Substitutions in a minibinder against a bacterial phosphohexomutase domain

The starting design was a 73-residue minibinder of three helices, set against a bacterial alpha-D-phosphohexomutase alpha/beta/alpha domain-containing protein. All the structures and binding outcomes described here were computed, and none was measured.

Target sequence: MNYLEKYHFWLENEYFDEKAKAELCALTGNEEEIKDRFYKNLQFGTGGLRGKIGMGTNRMNIYTVSRATQGLADYLIEKAREQQDSQQYLNRGVVIAYDCRHKSREFAETTALVLNANNIKASFF

Starting binder sequence: PSEKEFQETVEFYKEIIADVAKRARENPGELDLAKQIRMLLIFLLEARFGGHPNFEKAADEFIQVFKDEIEKN

Backbone model:
Amino acid sequence: MNYLEKYHFWLENEYFDEKAKAELCALTGNEEEIKDRFYKNLQFGTGGLRGKIGMGTNRMNIYTVSRATQGLADYLIEKAREQQDSQQYLNRGVVIAYDCRHKSREFAETTALVLNANNIKASFF
Amino acid sequence: PSEKEFQETVEFYKEIIADVAKRARENPGELDLAKQIRMLLIFLLEARFGGHPNFEKAADEFIQVFKDEIEKN
């Protein structure tokens, strides 16, 4: 899918919530911003920020965090099968999401929910 | 959180990052997800250990481990 097709997919698909759709709808007519949000998946590295916050495949949001967390969960499950004691490995790998005082709390909560859905224990504090 | 917990977490996340980078080197279609996992692990380290005096050094090491693995021939 090209970036415009991705933009309309996010805007139109019921998977994305009304807050996401409202933000994306407000971009109507701003072709350069739409392109920047969707021309690729989220850029990685800490050479500036970990990624700009906002809606789109090239932004940090609950959807891109969920995708990354599912990828991590899949890796941990697969790696656990390679271990002599799969349960001991998964227990070592349990990530305790810490209550972040700042704007990143939503992403920590999303990470914990996805891990829990994959039977990887994660706790809030 | 203790210094032992910090060091164990950093070493474990570095292992994951090296592995997903290796998989991405061998299967280029996995590169975007490997980068997303690296970003997530830096975020998770910050959420738990952002006040640790060596947090920034550890985050830089995650970036370097990933880069070193991707650039192997």

The binder leaned on the target mainly with its first two helices. From helix 1, Ile16 and Val20 lay against target Tyr75, while Glu15, Asp19 and Arg23 formed salt bridges with target Arg92, Lys79 and Glu78, respectively. Helix 2 set Ile37, Leu40 and Leu41 around target Leu72 and ran alongside the target loop carrying Phe44 and Arg50. Helix 3 made little contact. Each mutant was built on the running best, at first this design, and compared with it.

1. Arg38Lys with Leu41Asn ranked far lower than the starting design. The binder's arginine had rested against target Phe44, whereas lysine found no stable partner, and asparagine only grazed the target Leu72 that leucine had covered. A polar amide is a poor neighbour for a leucine side chain, but either substitution could have caused the drop.

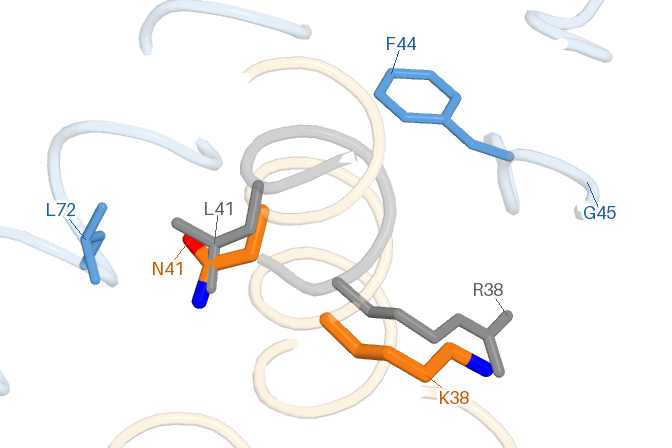
Arg38Lys and Leu41Asn near target Phe44, Gly45 and Leu72, with old side chains in gray, new ones in orange and target residues in blue, as in all the close-ups. Only one of the repeated predictions is pictured each time, with dashes for its possible hydrogen bonds; some don't hold up in repeat predictions, and the text doesn't count them.

2. Ile37Tyr was predicted to diminish binding sharply. Isoleucine had fitted against Gly71 and Leu72 on a target helix, and the mutant could not be placed on the target with confidence. Glycine lets a neighbouring helix come very close, so there was probably no room for a tyrosine ring.

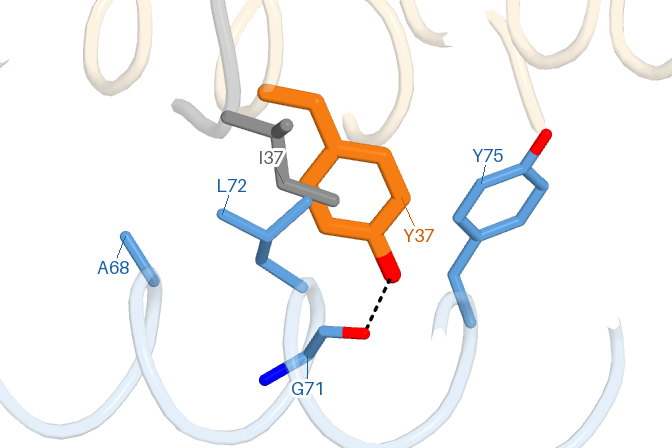
Ile37Tyr with target Ala68, Gly71, Leu72 and Tyr75.

3. Lys67Glu ranked higher and became the running best. Neither side chain at this helix 3 position held a lasting contact with the target, although binder Lys35 gained a hydrogen bond to target Gln43. The charge reversal may have acted indirectly, but the contacts did not show how.

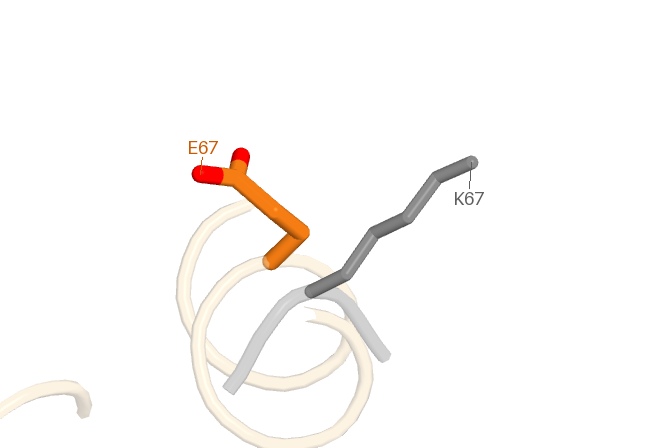
Lys67Glu, with no target residue near enough to be drawn.

4. Glu46Asp with Arg48His left the ranking about level and was not kept. Aspartate preserved the salt bridge to target Arg50 and added one to Arg101. Histidine, like arginine, lay on the target strand at Val95 and Ala97, and it also reached Phe125. Possibly offsetting these gains, binder Leu41 and Phe55 lost touch with target Leu72 and Leu49, respectively.

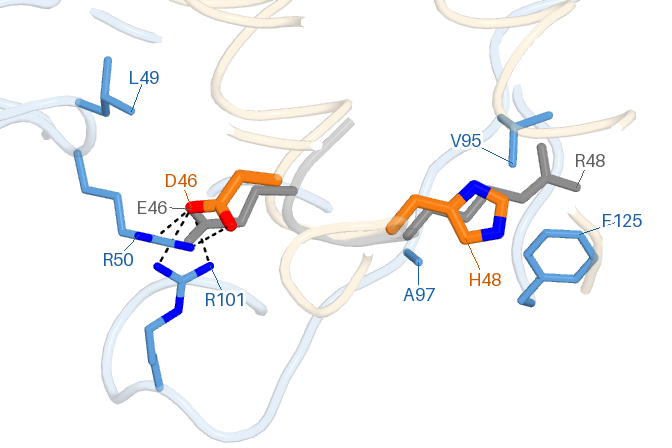
Glu46Asp and Arg48His among target Leu49, Arg50, Val95, Ala97, Arg101 and Phe125.

5. Ala47Val made no real difference to predicted binding. Alanine had only brushed target Ala97 and Tyr98, while valine sat more fully against Ala97. The extra bulk was evidently accommodated without benefit, and alanine stayed.

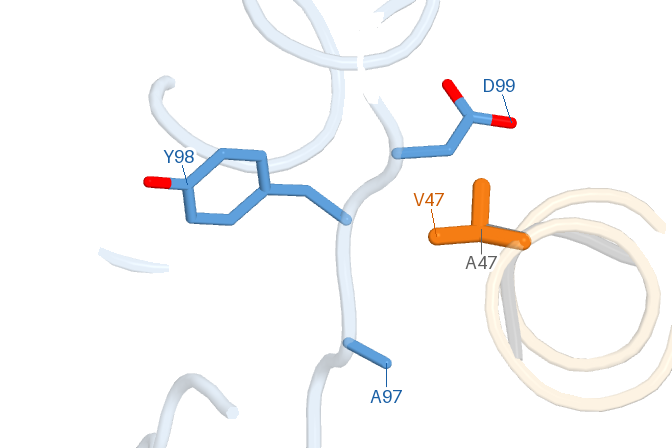
Ala47Val beside target Ala97, Tyr98 and Asp99.

6. With Phe55Ile, the design ranked much as before. The ring on binder helix 3 had touched target Leu49, and isoleucine had no consistent contact there. That hydrophobic contact therefore seemed dispensable, though the substitution was not adopted.

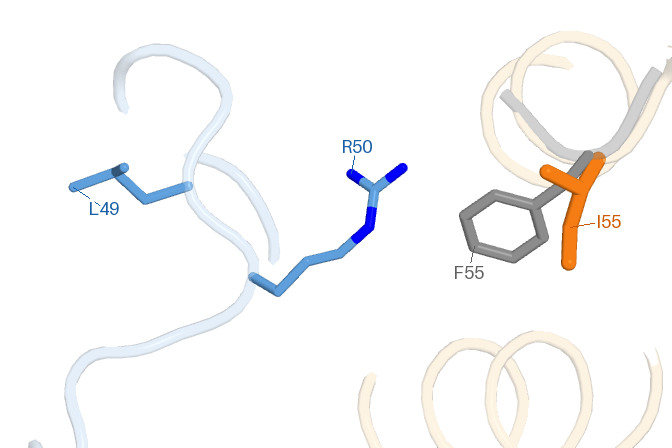
Phe55Ile near target Leu49 and Arg50.

7. Ile16Gln sent the ranking far lower. The binder's isoleucine had nestled between target Leu72 and Tyr75, and with glutamine no reliable binding arrangement emerged. Burying an amide on this nonpolar patch would plausibly cost its hydrogen bonds to water while giving up isoleucine's close fit.

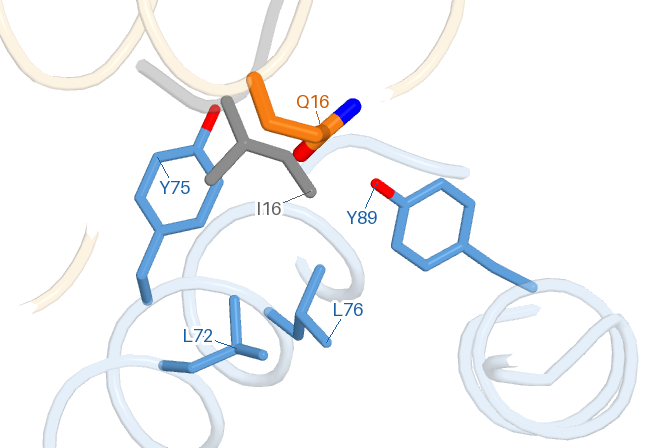
Ile16Gln facing target Leu72, Tyr75, Leu76 and Tyr89.

8. Phe12Trp with Ile63Glu was predicted to boost binding, and both were carried forward. In the running best, Phe12 had touched only target Arg92, whereas the larger indole extended to Gly93 and Val94. Ile63 had by then no persistent contact, and glutamate lay against target Gly45 and Thr46. Binder Pro1, Phe43 and Ala47 also gained contacts, with target Phe125, Arg101 and Ala97, respectively. Broader coverage may explain the gain, but it could not be assigned to either substitution.

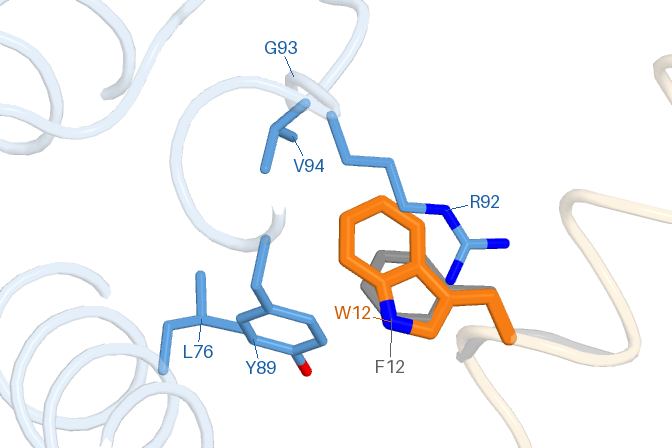
Phe12Trp with target Leu76, Tyr89, Arg92, Gly93 and Val94.

9. Arg38Leu with Phe43Asp ranked higher and became the new running best. Leucine replaced arginine's hydrogen bond to the backbone of target Phe44 with nonpolar contact to that residue. Binder Phe43 had lain among target Met60, Arg101, Ser104 and Phe107. Aspartate instead formed salt bridges with target Arg50 and Arg101, and its backbone hydrogen-bonded to Arg101. An acid is a natural partner for neighbouring arginines, though its share of the gain was not isolated. Binder Trp12 also resettled against target Leu76 and Tyr89, trading its packing with Gly93 and Val94 for a hydrogen bond to the Gly93 backbone.

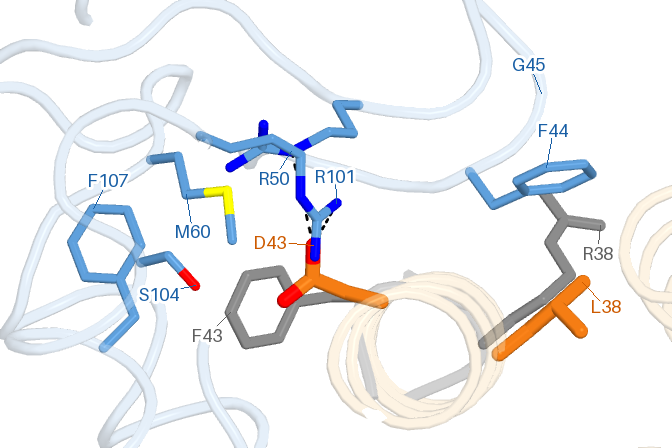
Arg38Leu and Phe43Asp among target Phe44, Arg50, Met60, Arg101, Ser104 and Phe107.

10. Trp12Ile with Arg48Ala ranked lower. Isoleucine still met target Arg92 but lost Leu76 and Tyr89, and it had no side-chain donor for the Gly93 backbone. Alanine scarcely reached target Val95 and Ala97 and missed Phe125, all of which arginine had covered. Both substitutions shrank the contact surface, so either may have contributed.

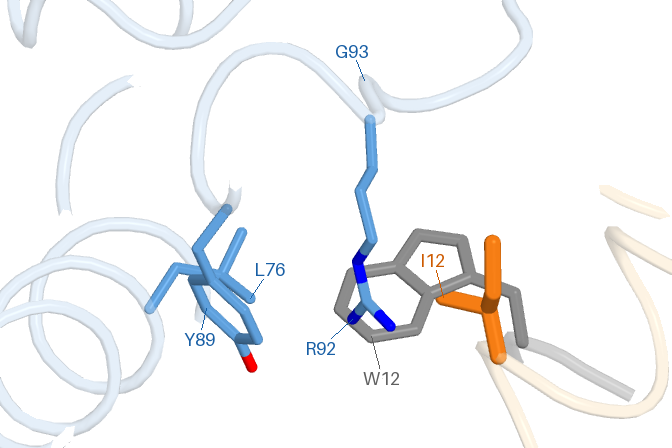
Trp12Ile with target Leu76, Tyr89, Arg92 and Gly93.

11. Val20Ala caused a steep fall in predicted binding. Alanine still touched target Tyr75 and even made a backbone hydrogen bond to it. Elsewhere, however, binder Trp12, Asp32 and Lys35 lost contacts with target Leu76, Asn41 and Gln43, respectively. The losses spanned both helices, suggesting that valine's bulk helped set how the whole binder was seated.

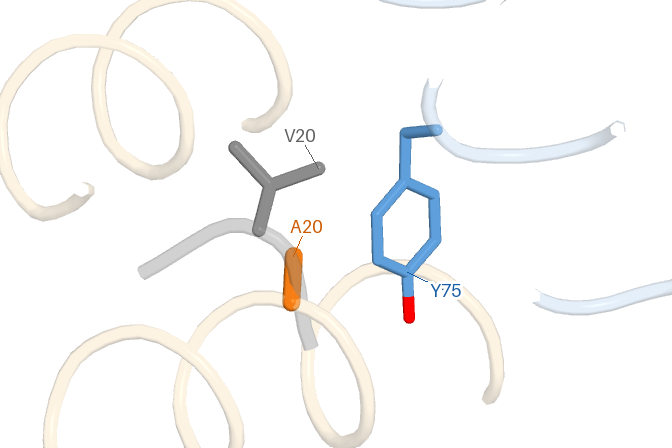
Val20Ala against target Tyr75.

12. Arg23Lys with Ala47Ser ranked on a par with the running best, which was retained. Lysine kept the salt bridge to target Glu78, and serine touched target Ala97 as alanine had. Target Arg50 exchanged its salt bridge with binder Asp43 for one with Glu46. These conservative substitutions seemed to leave the main interactions much the same.

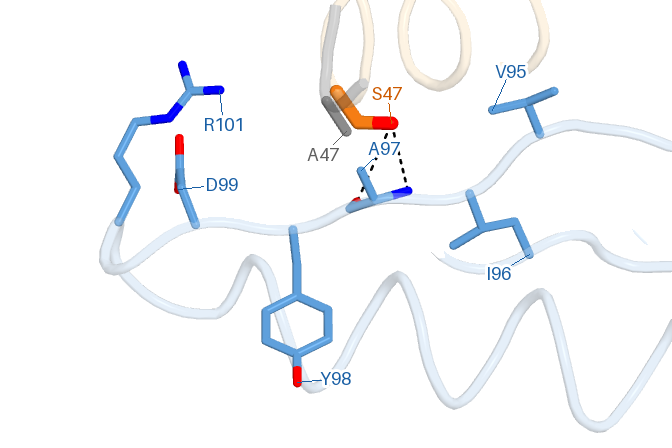
Ala47Ser near target Val95, Ala97, Tyr98, Asp99 and Arg101.

13. Arg23Asn left predicted binding essentially unchanged and was not kept. The shorter, neutral side chain gave up the salt bridge to target Glu78, and binder Gln36 lost its hold on target Leu42. An ion pair at the edge of an interface competes with water, which may be why this one counted for so little.

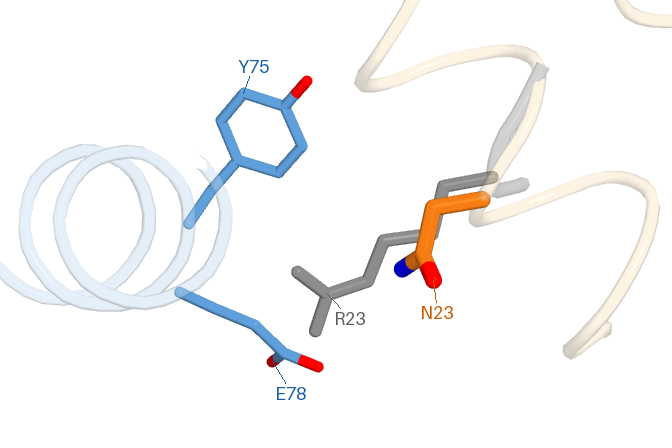
Arg23Asn beside target Tyr75 and Glu78.

14. Trp12Asp with Ile37Leu ranked far lower. Aspartate maintained none of the indole's contacts, and leucine kept target Leu72 but lost Gly71. Binder Tyr13 also came away from target Val94 and Val95, and binder Glu15 from target Arg92. Helix 1 appeared to have loosened once a small acid faced a largely nonpolar site, but the altered branching at position 37 may have mattered too.

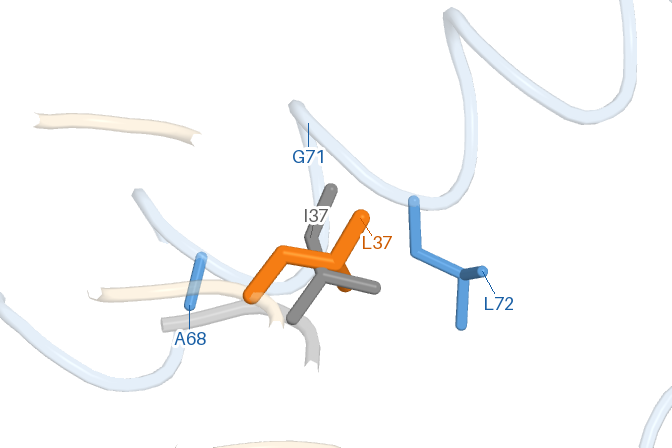
Ile37Leu facing target Ala68, Gly71 and Leu72.

15. Leu44Phe was predicted to diminish binding greatly. The ring touched target Val94 and Thr111, just as leucine had. Yet binder Asp32 and Asp43 lost hydrogen bonds to target Asn41 and Arg101, respectively, and binder Gln36 left target Gln43. The likeliest reading is that the larger side chain wedged helix 2 out of position.

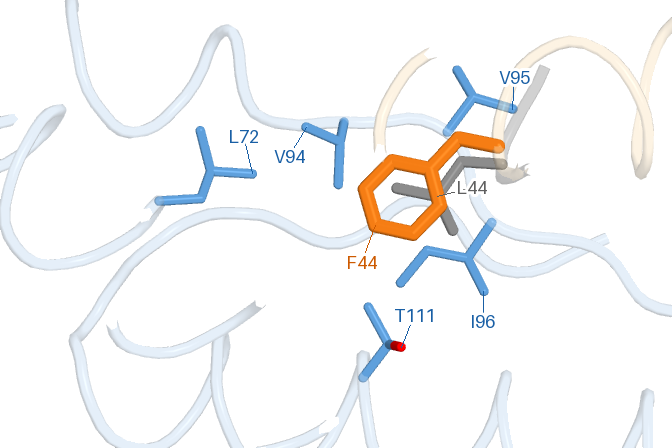
Leu44Phe among target Leu72, Val94, Val95, Ile96 and Thr111.

16. Asp19Asn ranked neither higher nor lower to any real degree, and aspartate stayed. Asparagine kept the hydrogen bond to target Tyr75 and the contact with Lys79, but not the salt bridge. The ion pair between binder Glu15 and target Arg92 also lapsed. Charge thus seemed unimportant on this flank of helix 1.

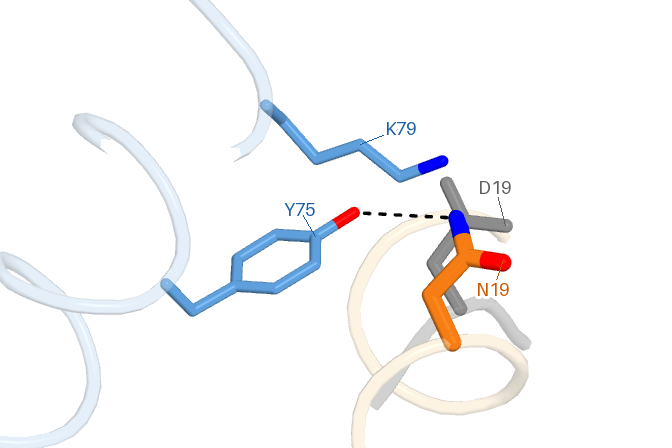
Asp19Asn with target Tyr75 and Lys79.

17. For Ile16Phe with Lys35Arg, the ranking was far lower. Binder Ile16 had been lying against target Tyr75 and Leu76, while Lys35 touched target Gln43 and shared a main-chain hydrogen bond with Phe44. The mutant's placement was too uncertain to read contacts from. Given the glutamine result, position 16 may need isoleucine's shape as well as its hydrophobicity, although the arginine's effect was not separated.

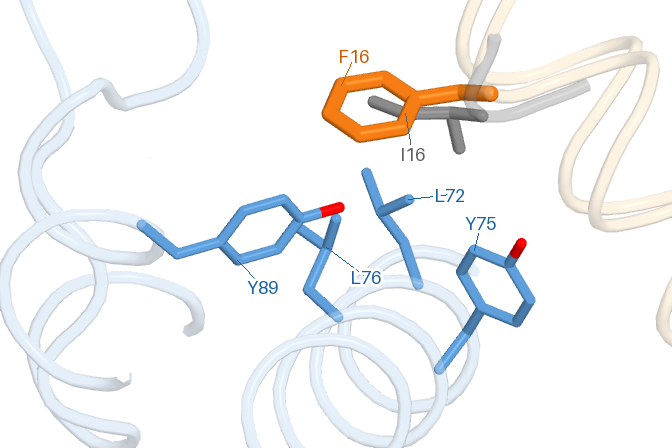
Ile16Phe facing target Leu72, Tyr75, Leu76 and Tyr89.

18. Lys35Ser ranked lower. Serine still touched target Gln43 and hydrogen-bonded to the Phe44 backbone, so the local contacts did not explain the decline. Farther away, binder Trp12 lost its hydrogen bond to target Gly93, and binder Tyr13 left target Val94 and Val95. The short side chain may have let the binder shift at the expense of helix 1.

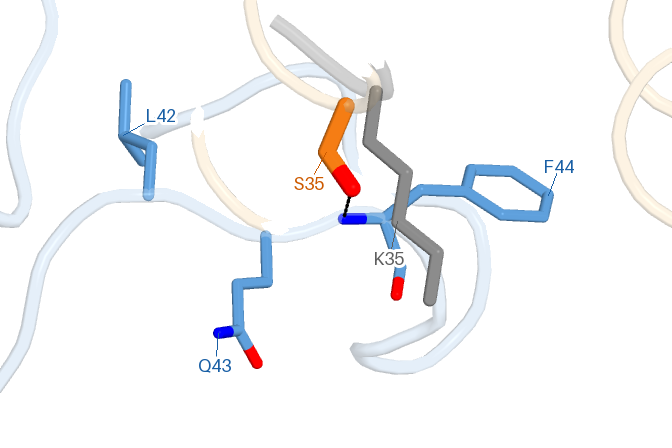
Lys35Ser beside target Leu42, Gln43 and Phe44.

19. Leu41Ala with Asp43Leu was predicted to diminish binding severely. Leucine at binder position 43 touched target Met60 but forfeited the salt bridges to Arg50 and Arg101 and the backbone hydrogen bond. Alanine lost what little contact Leu41 had with target Leu72, and binder Trp12 and Tyr13 again lost their backbone partners. Removing the acid was a plausible cause, but both mutants that replaced Leu41 fared poorly, so that leucine may also have supported the binder's own fold.

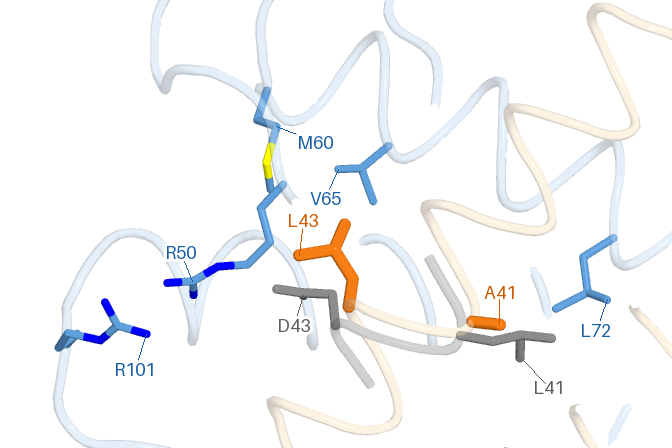
Leu41Ala and Asp43Leu with target Arg50, Met60, Val65, Leu72 and Arg101.

The best design overall was mutant 9, carrying Phe12Trp, Arg38Leu, Phe43Asp, Ile63Glu and Lys67Glu. It ranked far higher than the starting design, and its interface was predicted with confidence.

Final binder sequence: PSEKEFQETVEWYKEIIADVAKRARENPGELDLAKQILMLLIDLLEARFGGHPNFEKAADEFEQVFEDEIEKN

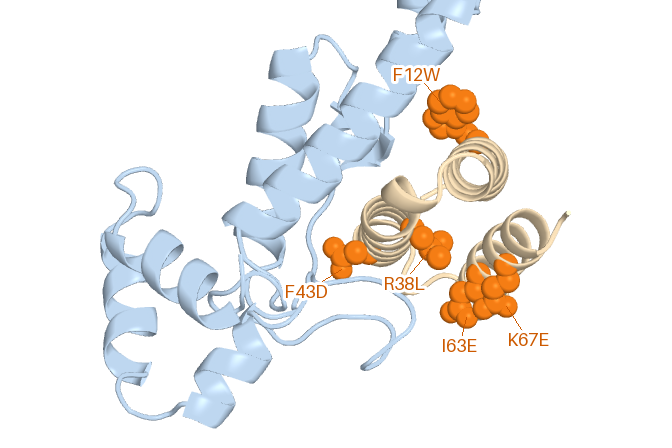
The whole final complex, with the target in pale blue, the binder in pale orange and the side chains that differ from the start as orange spheres.

For this target, the predictions favored a closely fitted hydrophobic core. Binder Ile16, Val20 and Ile37 covered the target helix from Gly71 to Leu76, with Leu40 alongside, and Leu44 met target Val94 and Thr111. The things to avoid were a polar residue at 16, a smaller one at 20, and aromatic rings at 37, 44 and probably 16. Leu41 was best left in place.

Around that core, the preferred design offered tryptophan at 12 to target Leu76, Tyr89 and the Gly93 backbone, leucine at 38 to target Phe44, aspartate at 43 to target Arg50 and Arg101, and a large side chain at 48 to the target strand at Val95. These preferences, like that for Glu63, came from paired substitutions and were less certain. Single substitutions favored lysine over serine at 35 and glutamate over lysine at 67. Binder positions 19, 23, 47 and 55 tolerated what was tried, so the predictions favored preserving the shape of the core above keeping the salt bridges at its rim.